Biochemist: The target is an XRE family transcriptional regulator from Bacteroidota, possibly just one domain of it, and the binder is an antibody Fv. Here are the sequences.
Target: MDEIYKTKAIFRIEYELIFNIKGLRGERGWSQEVLSGKMGLAENFVGKCESLDQPEKYNLRHLGILKKVFGLKSLDDFFPNGIPKDEQIVIHYKKYLRKRLTGLIRN
Starting Fv, VH then VL: VH: EVQLVESGGGLVQPGGSLRLSCAASGFTISEYIMHWVRQAPGKGLEWVAYIIASRGYTSYADSVKGRFTISADTSKNTAYLQMNSLRAEDTAVYYCARDDDDGDHYFDYWGQGTLVTVSS VL: DIQMTQSPSSLSASVGDRVTITCRASQSTGFYLAWYQQKPGKAPKLLIYSFGKLASGVPSRFSGSRSGTDFTLTISSLQPEDFATYYCQQYYPFDNIWTFGQGTKVEIK

Co-folded model of the target and the binder:
């Protein structure tokens, strides 16, 4: 019944950061592997960060690297609509889609 | 071939109720998010609600919250919209639409729509 | 809430013309924007997703682009079958809200 979708609790800021970095690489036509390479990290690193089934997350060092790689003026540019509310959210996401960022925020 | 067929539209008085159906074929709704989108005559498109069919998790536009209930029966491969306390402004063609949740939340397939008219 | 303002509301053009339709978001949607075509009496049909990716079976004369919060649908050489109303739609994943532009009706002269 629920084997296609799973739930995960995540802080809103973490979820938005993943989507915003995905958007920044998408605008440039970069695959997950290309961005991982530009970061100087393992080829699968970005893919793992974008998968809600994987534990990998972007940390502060990575944001410094990504600022340079994307040519951003400020770390605020990772949040084009501002810093989100400090809250934990629950995501309903597809567990079978490897390396894809899926899901919807539970109301 | 992916196909969505809405049914259950008709004429109803204000305050009345109506239940719409969206029968899906060519795919299994349990793998998708199903949406309802409506279009008032001569007007644009307005999102109404979604359901994650496999989980029964739902969300609604503010304009219908508390009055409409979206549901799904995965054994019949069909989504439903129960509309209660209908108002004149609910008059529209109601479409069901599929969201494959493949990294994006756009609507790749739409039904033909069913007309709901709320009038005295 | 993200509002989508579409322009023009209607236009009239000849077969072979280059047609440009603009959709402006009230705040950033990233790349999360789709375009739909709706012919009279028919359901909407997906044309473009992720602002610039063509849906399966959509002719290459359709293209989409983005500059900041401004999104553009271009038909490079208008064909008779392109008579329709076009809608943009944001699907920014954080608000659980799907918002459409008001529509642009394209009429063939």
């Amino acid at each position: 019944m629920d084997e296609i979708y799973k739930t995960k609790a995540i802080f809103r800021i973490e979820y938005e950061l993943i989507f915003n970095i995905k958007g920044l690489r998408g605008e440039r036509g970069w695959s997950q592997e290309v961005l991982s390479g530009k970061m100087g990290l393992a080829e699968n690193f970005v893919g793992k960060c974008e998968s809600l089934d994987q534990p990998e997350k972007y940390n502060l060092r990575h944001l410094g690297i990504l600022k340079k790689v994307f040519g951003l003026k400020s770390l605020d540019d990772f949040f084009p609509n501002g810093i989100p509310k400090d809250e934990q959210i629950v995501i309903h996401y597809k567990k079978y889609l490897r390396k894809r960022l899926t899901g919807l925020i539970r109301n | 071939e992916v196909q969505l067929v809405e049914s259950g539209g008709g004429l109803v008085q204000p305050g009345g109720s109506l239940r719409l159906s969206c029968a899906a074929s060519g795919f299994t709704i349990s793998e998708y998010i199903m949406h309802w989108v409506r279009q008032a005559p001569g007007k644009g498109l307005e999102w109404v609600a979604y359901i994650i069919a496999s989980r029964g998790y739902t969300s609604y536009a503010d304009s219908v919250k508390g009055r409409f209930t979206i549901s799904a029966d995965t054994s019949k491969n069909t989504a439903y919209l129960q509309m209660n306390s209908l108002r004149a402004e609910d008059t529209a063609v109601y479409y069901c639409a599929r969201d494959d949740d493949d990294g994006d939340h756009y609507f790749d397939y739409w039904g033909q729509g069913t007309l709901v008219t709320v009038s005295s | 809430d993200i509002q989508m303002t579409q322009s023009p509301s209607s236009l009239s053009a000849s077969v072979g013309d280059r047609v440009t339709i603009t959709c402006r978001a009230s705040q950033s949607t990233g790349f999360y924007l789709a375009w739909y075509q709706q012919k009279p009496g028919k359901a909407p049909k997906l044309l473009i997703y992720s602002f610039g990716k063509l849906a399966s079976g959509v002719p290459s004369r359709f293209s989409g682009s983005r500059s900041g919060t401004d999104f553009t649908l271009t038909i490079s050489s208008l064909q008779p079958e392109d008579f329709a109303t076009y809608y943009c739609q944001q699907y920014y994943p954080f608000d659980n809200i799907w918002t459409f532009g008001q529509g642009t009706k394209v009429e063939i002269k």
How does this design sit?

Structural biologist: Binder residues carry H: or L:, numbered straight along each chain; bare names like Y5 are the target's. Everything here, structures and outcomes alike, is computed, and nothing has been measured at the bench. In the model, the heavy chain covers Y5, H92, K94 and L104, with H:Y50 against L104 and H:I52 on Y5 and H92. The light chain covers the helices: L:F94 and L:Y32 lean on F19, L:F31 on K22 and G23, and L:R66 forms a salt bridge with E27.

Biochemist: The first round joins H:E31L in CDR-H1, H:R55E in CDR-H2 and L:L33R in CDR-L1. Which direction does binding move?

Structural biologist: Upward, by prediction, so all three enter the template. H:E31 touched I4 and made a backbone hydrogen bond to K94; H:L31 keeps that bond. H:E55 stays against Y5, as H:R55 did, and gains a hydrogen bond to H92. Position L:33 makes no lasting contact before or after. The new polar link to H92 may help, but the three edits can't be separated.

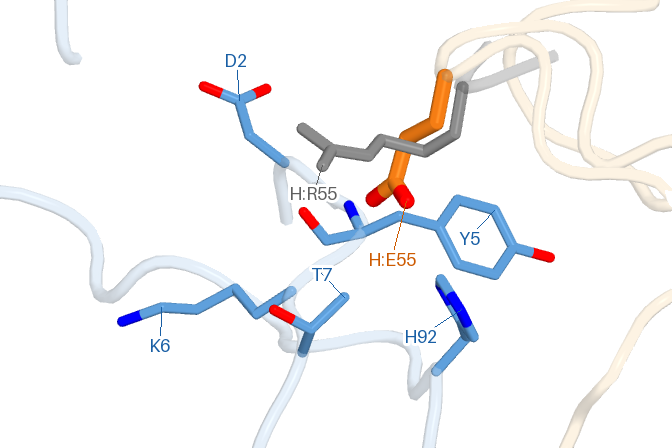
Close-up of H:R55E, with the old side chain in gray, the new one in orange and target residues D2, Y5, K6, T7 and H92 in blue. These views use one predicted model apiece and draw its polar contacts as dashes; the discussion ignores those that don't recur across predictions.

Biochemist: Next is H:Y32N, a single edit in CDR-H1 that swaps an aromatic ring for a small polar side chain. Does it favour or disfavour binding?

Structural biologist: It is predicted to favour binding, and H:N32 joins the template. Both side chains only graze Y5, so the local contacts don't explain the gain. Elsewhere, L:R33 now forms a salt bridge with E27, while H:D100 loses one with K94 and H:D101 leaves Y5.

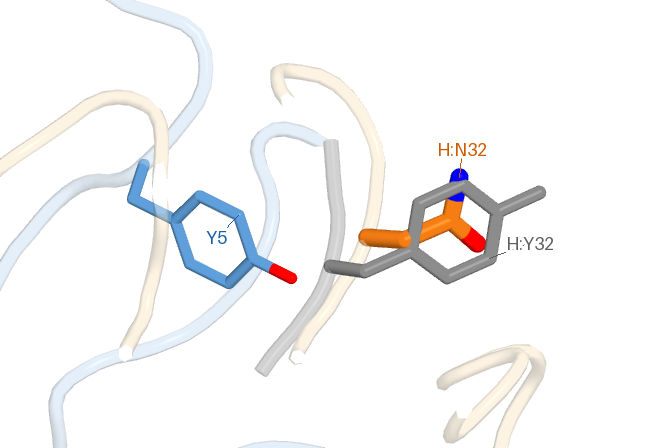
Close-up of H:Y32N beside target residue Y5.

Biochemist: This round combines H:Y50R in CDR-H2, L:G30Q in CDR-L1 and L:N96E in CDR-L3. Does the set damage binding?

Structural biologist: It does; predicted binding suffers, and the template stays. H:Y50 rested on L104, and H:R50 finds no lasting partner. L:Q30 does reach G23, where L:G30 only brushed F19. L:96 has no firm contact either way, and L:Y92 loses its hydrogen bond to N81. A charged arginine probably suits greasy L104 poorly, though the edits share the blame.

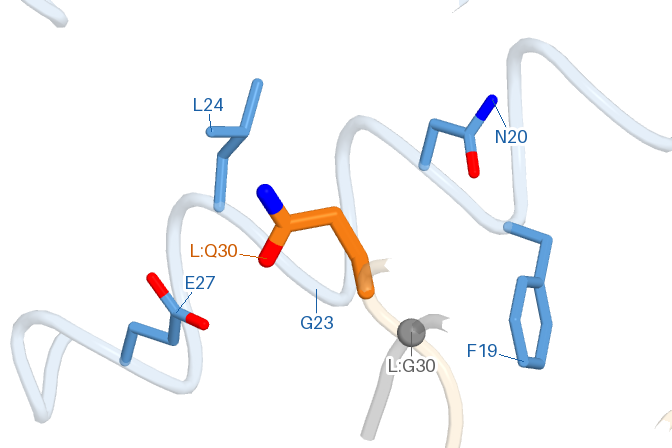
Close-up of L:G30Q, with target residues F19, N20, G23, L24 and E27.

Biochemist: Now H:Y50V alone, which keeps the position uncharged but makes it much smaller. Should I expect a boost?

Structural biologist: No, expect a large decline; the template stands. H:V50 loses the contact with L104, and the L:R33 salt bridge with E27 and the L:Y92 bond to N81 go too. With one edit, the drop traces to this position. Valine is probably too small to replace tyrosine's broad ring against L104.

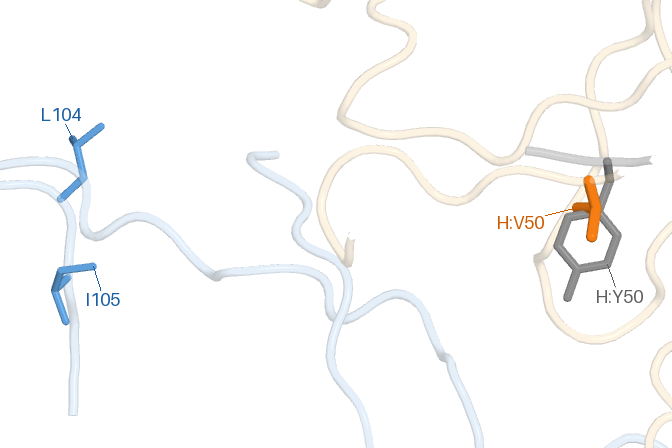
Close-up of H:Y50V, with target residues L104 and I105.

Biochemist: Then L:F94W in CDR-L3, one aromatic for a larger one. Does it weaken binding?

Structural biologist: Yes, the model predicts a plain loss, so L:F94 stays. Tryptophan still covers R12, Y15, E16 and F19, but trades I105 for I89. The whole pose shifts: H:Y50 moves onto H92 and H:E55 onto K6, while L:R33 loses E27 and L:Y92 loses N81. Tryptophan's extra bulk may force that shift.

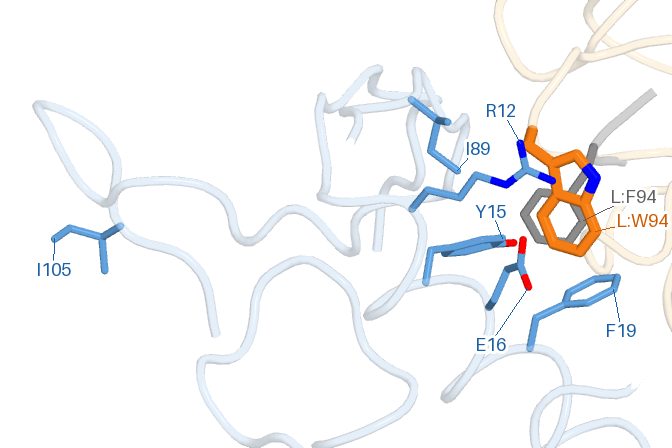
Close-up of L:F94W, with target residues R12, Y15, E16, F19, I89 and I105.

Biochemist: H:S30G in CDR-H1 comes with L:Y92H and L:P93T in CDR-L3. What's the binding outcome?

Structural biologist: A large predicted reduction; none of the three is kept. L:Y92 sat on F19 and hydrogen-bonded to N81, and L:H92 holds neither. L:T93 stays on F19 as the proline did, and H:30 merely grazes the target in both versions, first at I4, then at Y5. Losing tyrosine's larger ring at L:92 is a plausible cause, but the set doesn't isolate it.

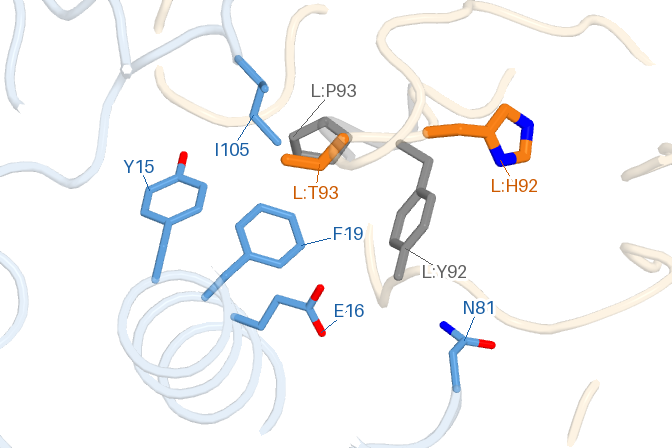
Close-up of L:P93T and L:Y92H, with target residues Y15, E16, F19, N81 and I105.

Biochemist: Another triple: H:L31F in CDR-H1, with L:F31K and L:Y32H in CDR-L1. Which way does binding go?

Structural biologist: Sharply downward in the prediction, and the template is unchanged. The model doesn't settle on a binding arrangement, so the new contacts can't be read. In the template, H:L31 touches I4 and has a backbone hydrogen bond to K94, L:F31 covers F19, K22 and G23, and L:Y32 meets F19. Lysine at L:31 would put a positive charge near K22, a likely problem, but not a proven culprit.

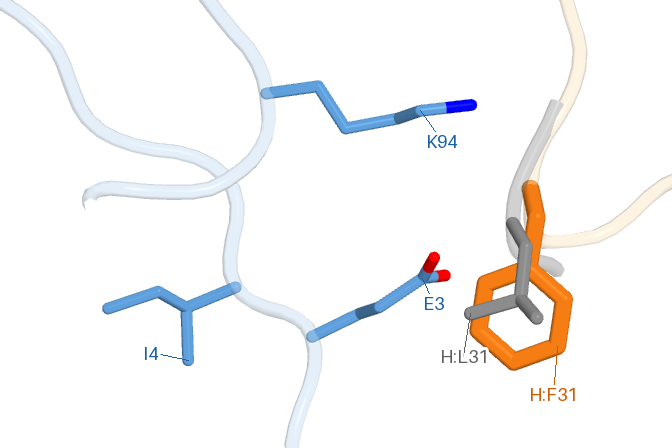
Close-up of H:L31F, with target residues E3, I4 and K94.

Biochemist: L:F31K returns, now with L:Y32M beside it and L:N96D in CDR-L3. Does this favour or disfavour binding?

Structural biologist: It is predicted to disfavour binding strongly, so the template holds. L:K31 keeps F19 but gives up K22 and G23, which fits repulsion between two lysines. L:M32 still touches F19, and L:D96 makes no firm contact, like the asparagine. New backbone bonds from H:D100 to K94 and H:G103 to K22 don't rescue the set, and L:R33 loses E27. The share owed to each edit is unknown.

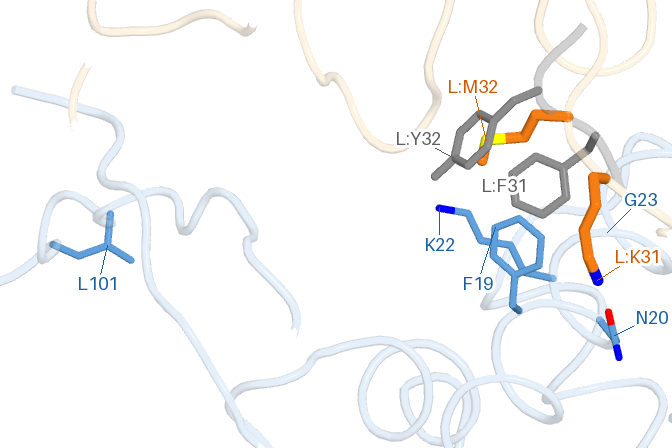
Close-up of L:F31K and L:Y32M, with target residues F19, N20, K22, G23 and L101.

Biochemist: H:S54R in CDR-H2, H:G103S in CDR-H3 and L:F51H in CDR-L2 go in together. Do they damage binding?

Structural biologist: They do, and heavily, by prediction; nothing carries forward. The pose shifts. H:R54 gains I4, where serine only grazed Y5, and H:S103 loses glycine's light touches on K22, L101 and T102. L:F51 covered G23, G26 and E27, and L:H51 covers none of them. Replacing a greasy ring with a more polar one may hurt here, though three edits are mixed.

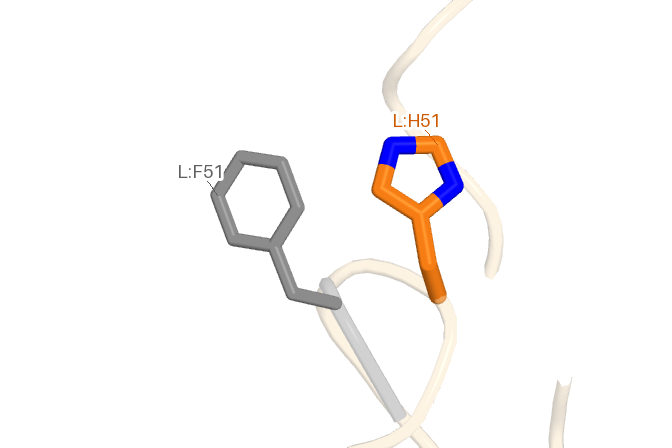
Close-up of L:F51H, with the old binder laid onto the new pose; no target residue is close enough to be drawn.

Biochemist: Now L:R33G alone, removing the whole side chain in CDR-L1. Should I expect a boost?

Structural biologist: No, expect a decline; L:R33 stays in the template. The arginine's salt bridge with E27 disappears, since glycine has no charge to offer, and that probably contributes. L:F31 and L:F51 also lose G23, and H:E55 leaves Y5. New backbone bonds, L:G68 to E27 and H:G103 to T102, don't make up for it in the prediction.

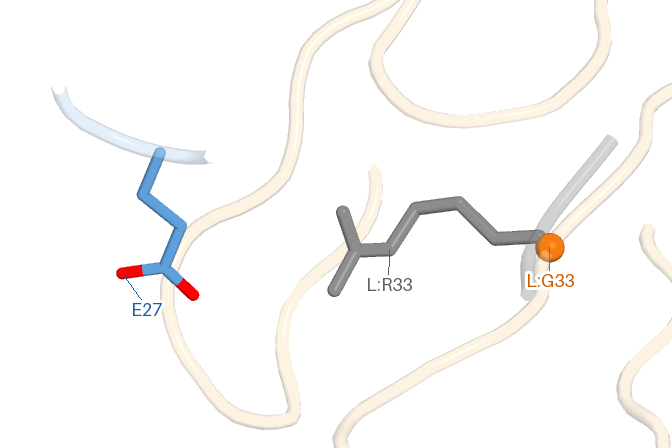
Close-up of L:R33G, with target residue E27.

Biochemist: Next come H:Y57F in CDR-H2, L:G30F in CDR-L1 and L:P93I in CDR-L3. Does this trio weaken binding?

Structural biologist: Yes, plainly, in the model, and the template remains. H:Y57 touches H92 and R106, and its side chain hydrogen-bonds to the backbone of N107. H:F57 keeps only H92; without a hydroxyl it can't make that bond, a likely cost. The light chain actually gains surface: L:F30 reaches N20 and P80, and L:I93 adds Y15 to F19. Yet L:Y92 loses N81, and the edits can't be untangled.

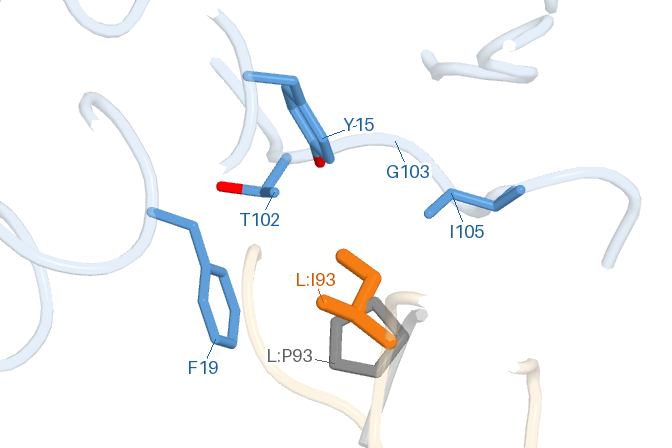
Close-up of L:P93I, with target residues Y15, F19, T102, G103 and I105.

Biochemist: H:D100S is a single edit in CDR-H3, acid to small neutral. What's the binding outcome?

Structural biologist: No meaningful shift is predicted, so the template keeps H:D100. The aspartate only brushes K94, while H:S100 makes a backbone hydrogen bond to Y5. The pose moves, with H:Y50 gaining H92 and H:E55 gaining K6, but H:I52 leaves Y5, L:R33 loses E27 and L:Y92 loses N81. Gains and losses may simply offset each other.

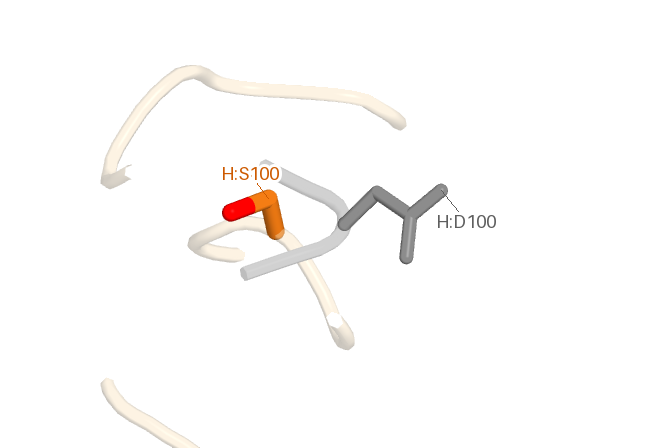
Close-up of H:D100S; no target residue is close enough to be drawn.

Biochemist: H:Y57F comes back, this time with L:G30T and L:Y92F. Which direction does binding move?

Structural biologist: Far downward, by prediction; the template stays put. H:F57 again keeps H92 but loses R106 and the bond to N107. L:F92 loses both F19 and the bond to N81, and L:T30 only skims E27. Both tyrosines give up a hydroxyl that was hydrogen bonding, a probable part of the loss, but no single edit can be charged with it.

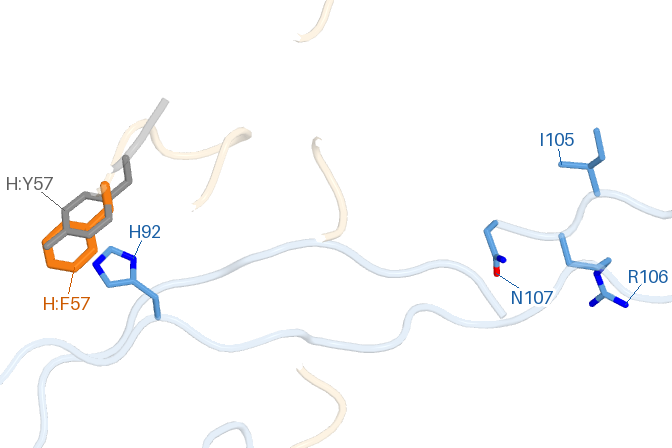
Close-up of H:Y57F, with target residues H92, I105, R106 and N107.

Biochemist: Back to CDR-L1 for L:R33L, which keeps some bulk but drops the charge. Does it favour or disfavour binding?

Structural biologist: It strongly disfavours predicted binding, so the arginine stays. L:L33 makes no firm contact, and an uncharged side chain can't pair with acidic E27. L:F51 also slips off G23 and G26, and L:F94 off R12. L:Y32 gains a hydrogen bond to the backbone of F19, which isn't enough.

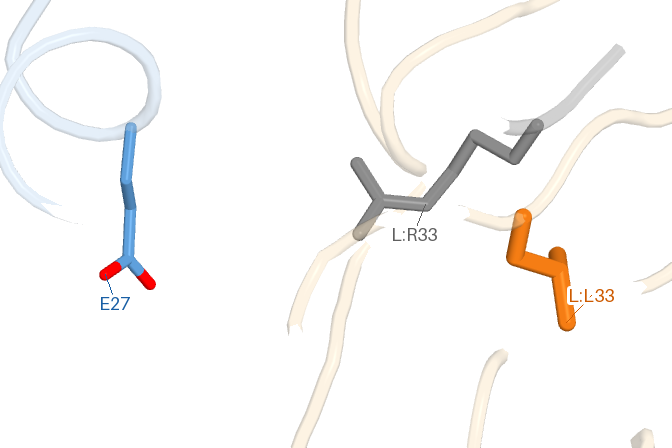
Close-up of L:R33L, with target residue E27.

Biochemist: H:G103N in CDR-H3 is joined by L:F51H in CDR-L2 and L:F94E in CDR-L3. Does the combination damage binding?

Structural biologist: It does, severely, in the prediction, and the template is untouched. The model finds no dependable placement, so only the old contacts can be discussed. L:F94 covers R12, Y15, E16, F19 and I105, L:F51 covers G23, G26 and E27, and H:G103 has only light contacts. An acid at L:94 would sit near acidic E16 and greasy F19, a likely mismatch, but the blame is shared.

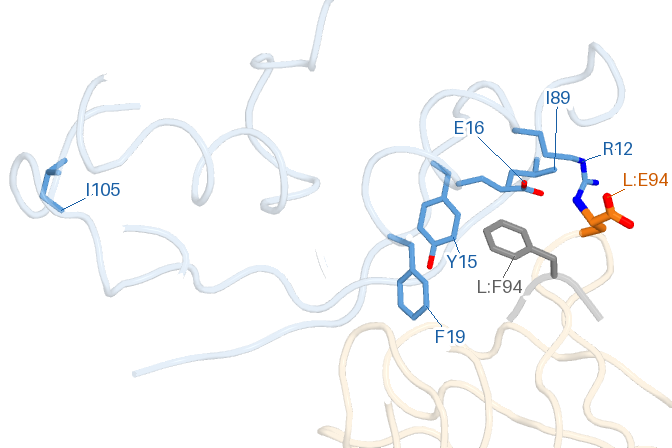
Close-up of L:F94E, with target residues R12, Y15, E16, F19, I89 and I105.

Biochemist: L:T29V in CDR-L1 exchanges a polar side chain for a greasy one of similar size. Should I expect a boost?

Structural biologist: Yes, a boost is predicted, and L:V29 enters the template. The contacts don't explain it: threonine only skimmed F19, and valine makes no firm contact at all. Elsewhere, the side chain of H:H105 gains a hydrogen bond to the backbone of T102.

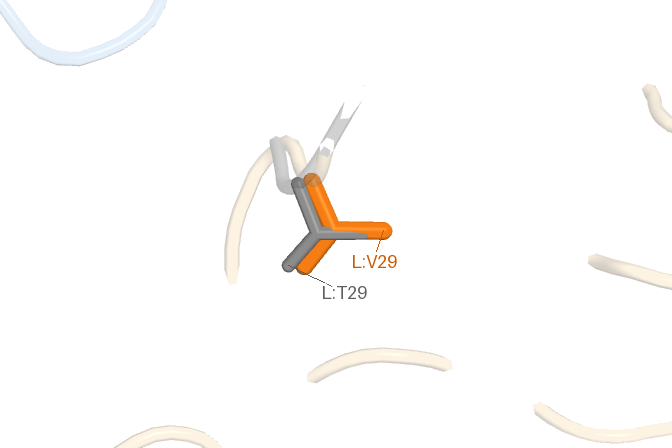
Close-up of L:T29V; no target residue is close enough to be drawn.

Biochemist: So where does the template end up?

Structural biologist: The overall best carries H:E31L + H:Y32N + H:R55E + L:T29V + L:L33R, and is predicted to bind far better than the start.
Final Fv, VH then VL: VH: EVQLVESGGGLVQPGGSLRLSCAASGFTISLNIMHWVRQAPGKGLEWVAYIIASEGYTSYADSVKGRFTISADTSKNTAYLQMNSLRAEDTAVYYCARDDDDGDHYFDYWGQGTLVTVSS VL: DIQMTQSPSSLSASVGDRVTITCRASQSVGFYRAWYQQKPGKAPKLLIYSFGKLASGVPSRFSGSRSGTDFTLTISSLQPEDFATYYCQQYYPFDNIWTFGQGTKVEIK

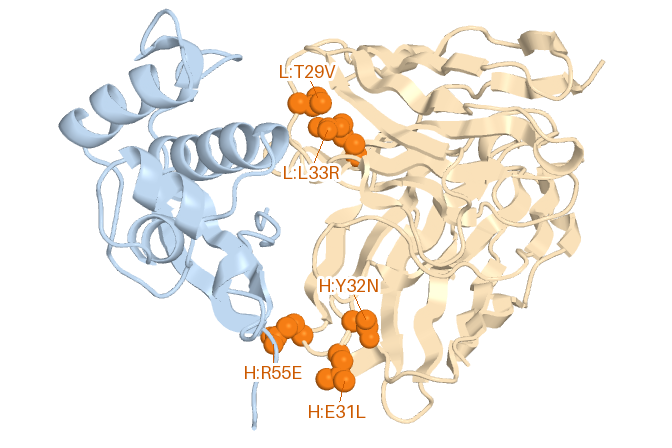
The whole final complex, target in pale blue and binder in pale orange, with the side chains that differ from the start as orange spheres.

Biochemist: What does this target want from a binder, then?

Structural biologist: The predictions favor a broad aromatic at H:50 against L104; arginine and valine there both go with losses, and valine does so alone. Keep a positive charge at L:33 to face E27, since glycine and leucine each cost binding by themselves. That salt bridge isn't the whole story, though: H:D100S loses it and stays level.

Around F19, the predictions favor phenylalanine at L:94, where even tryptophan alone does worse. Tyrosine at L:92 and H:57, and phenylalanine at L:31 and L:51, also look worth keeping, but their replacements were only tried in groups. The same doubt covers the warnings: avoid lysine at L:31 near K22, an acid at L:94 near E16, and histidine at L:51.

H:32 and L:29 accept change and even gain from it, for reasons the contacts don't show. Leucine at H:31 and glutamate at H:55 belong to a winning set, so their separate worth is open.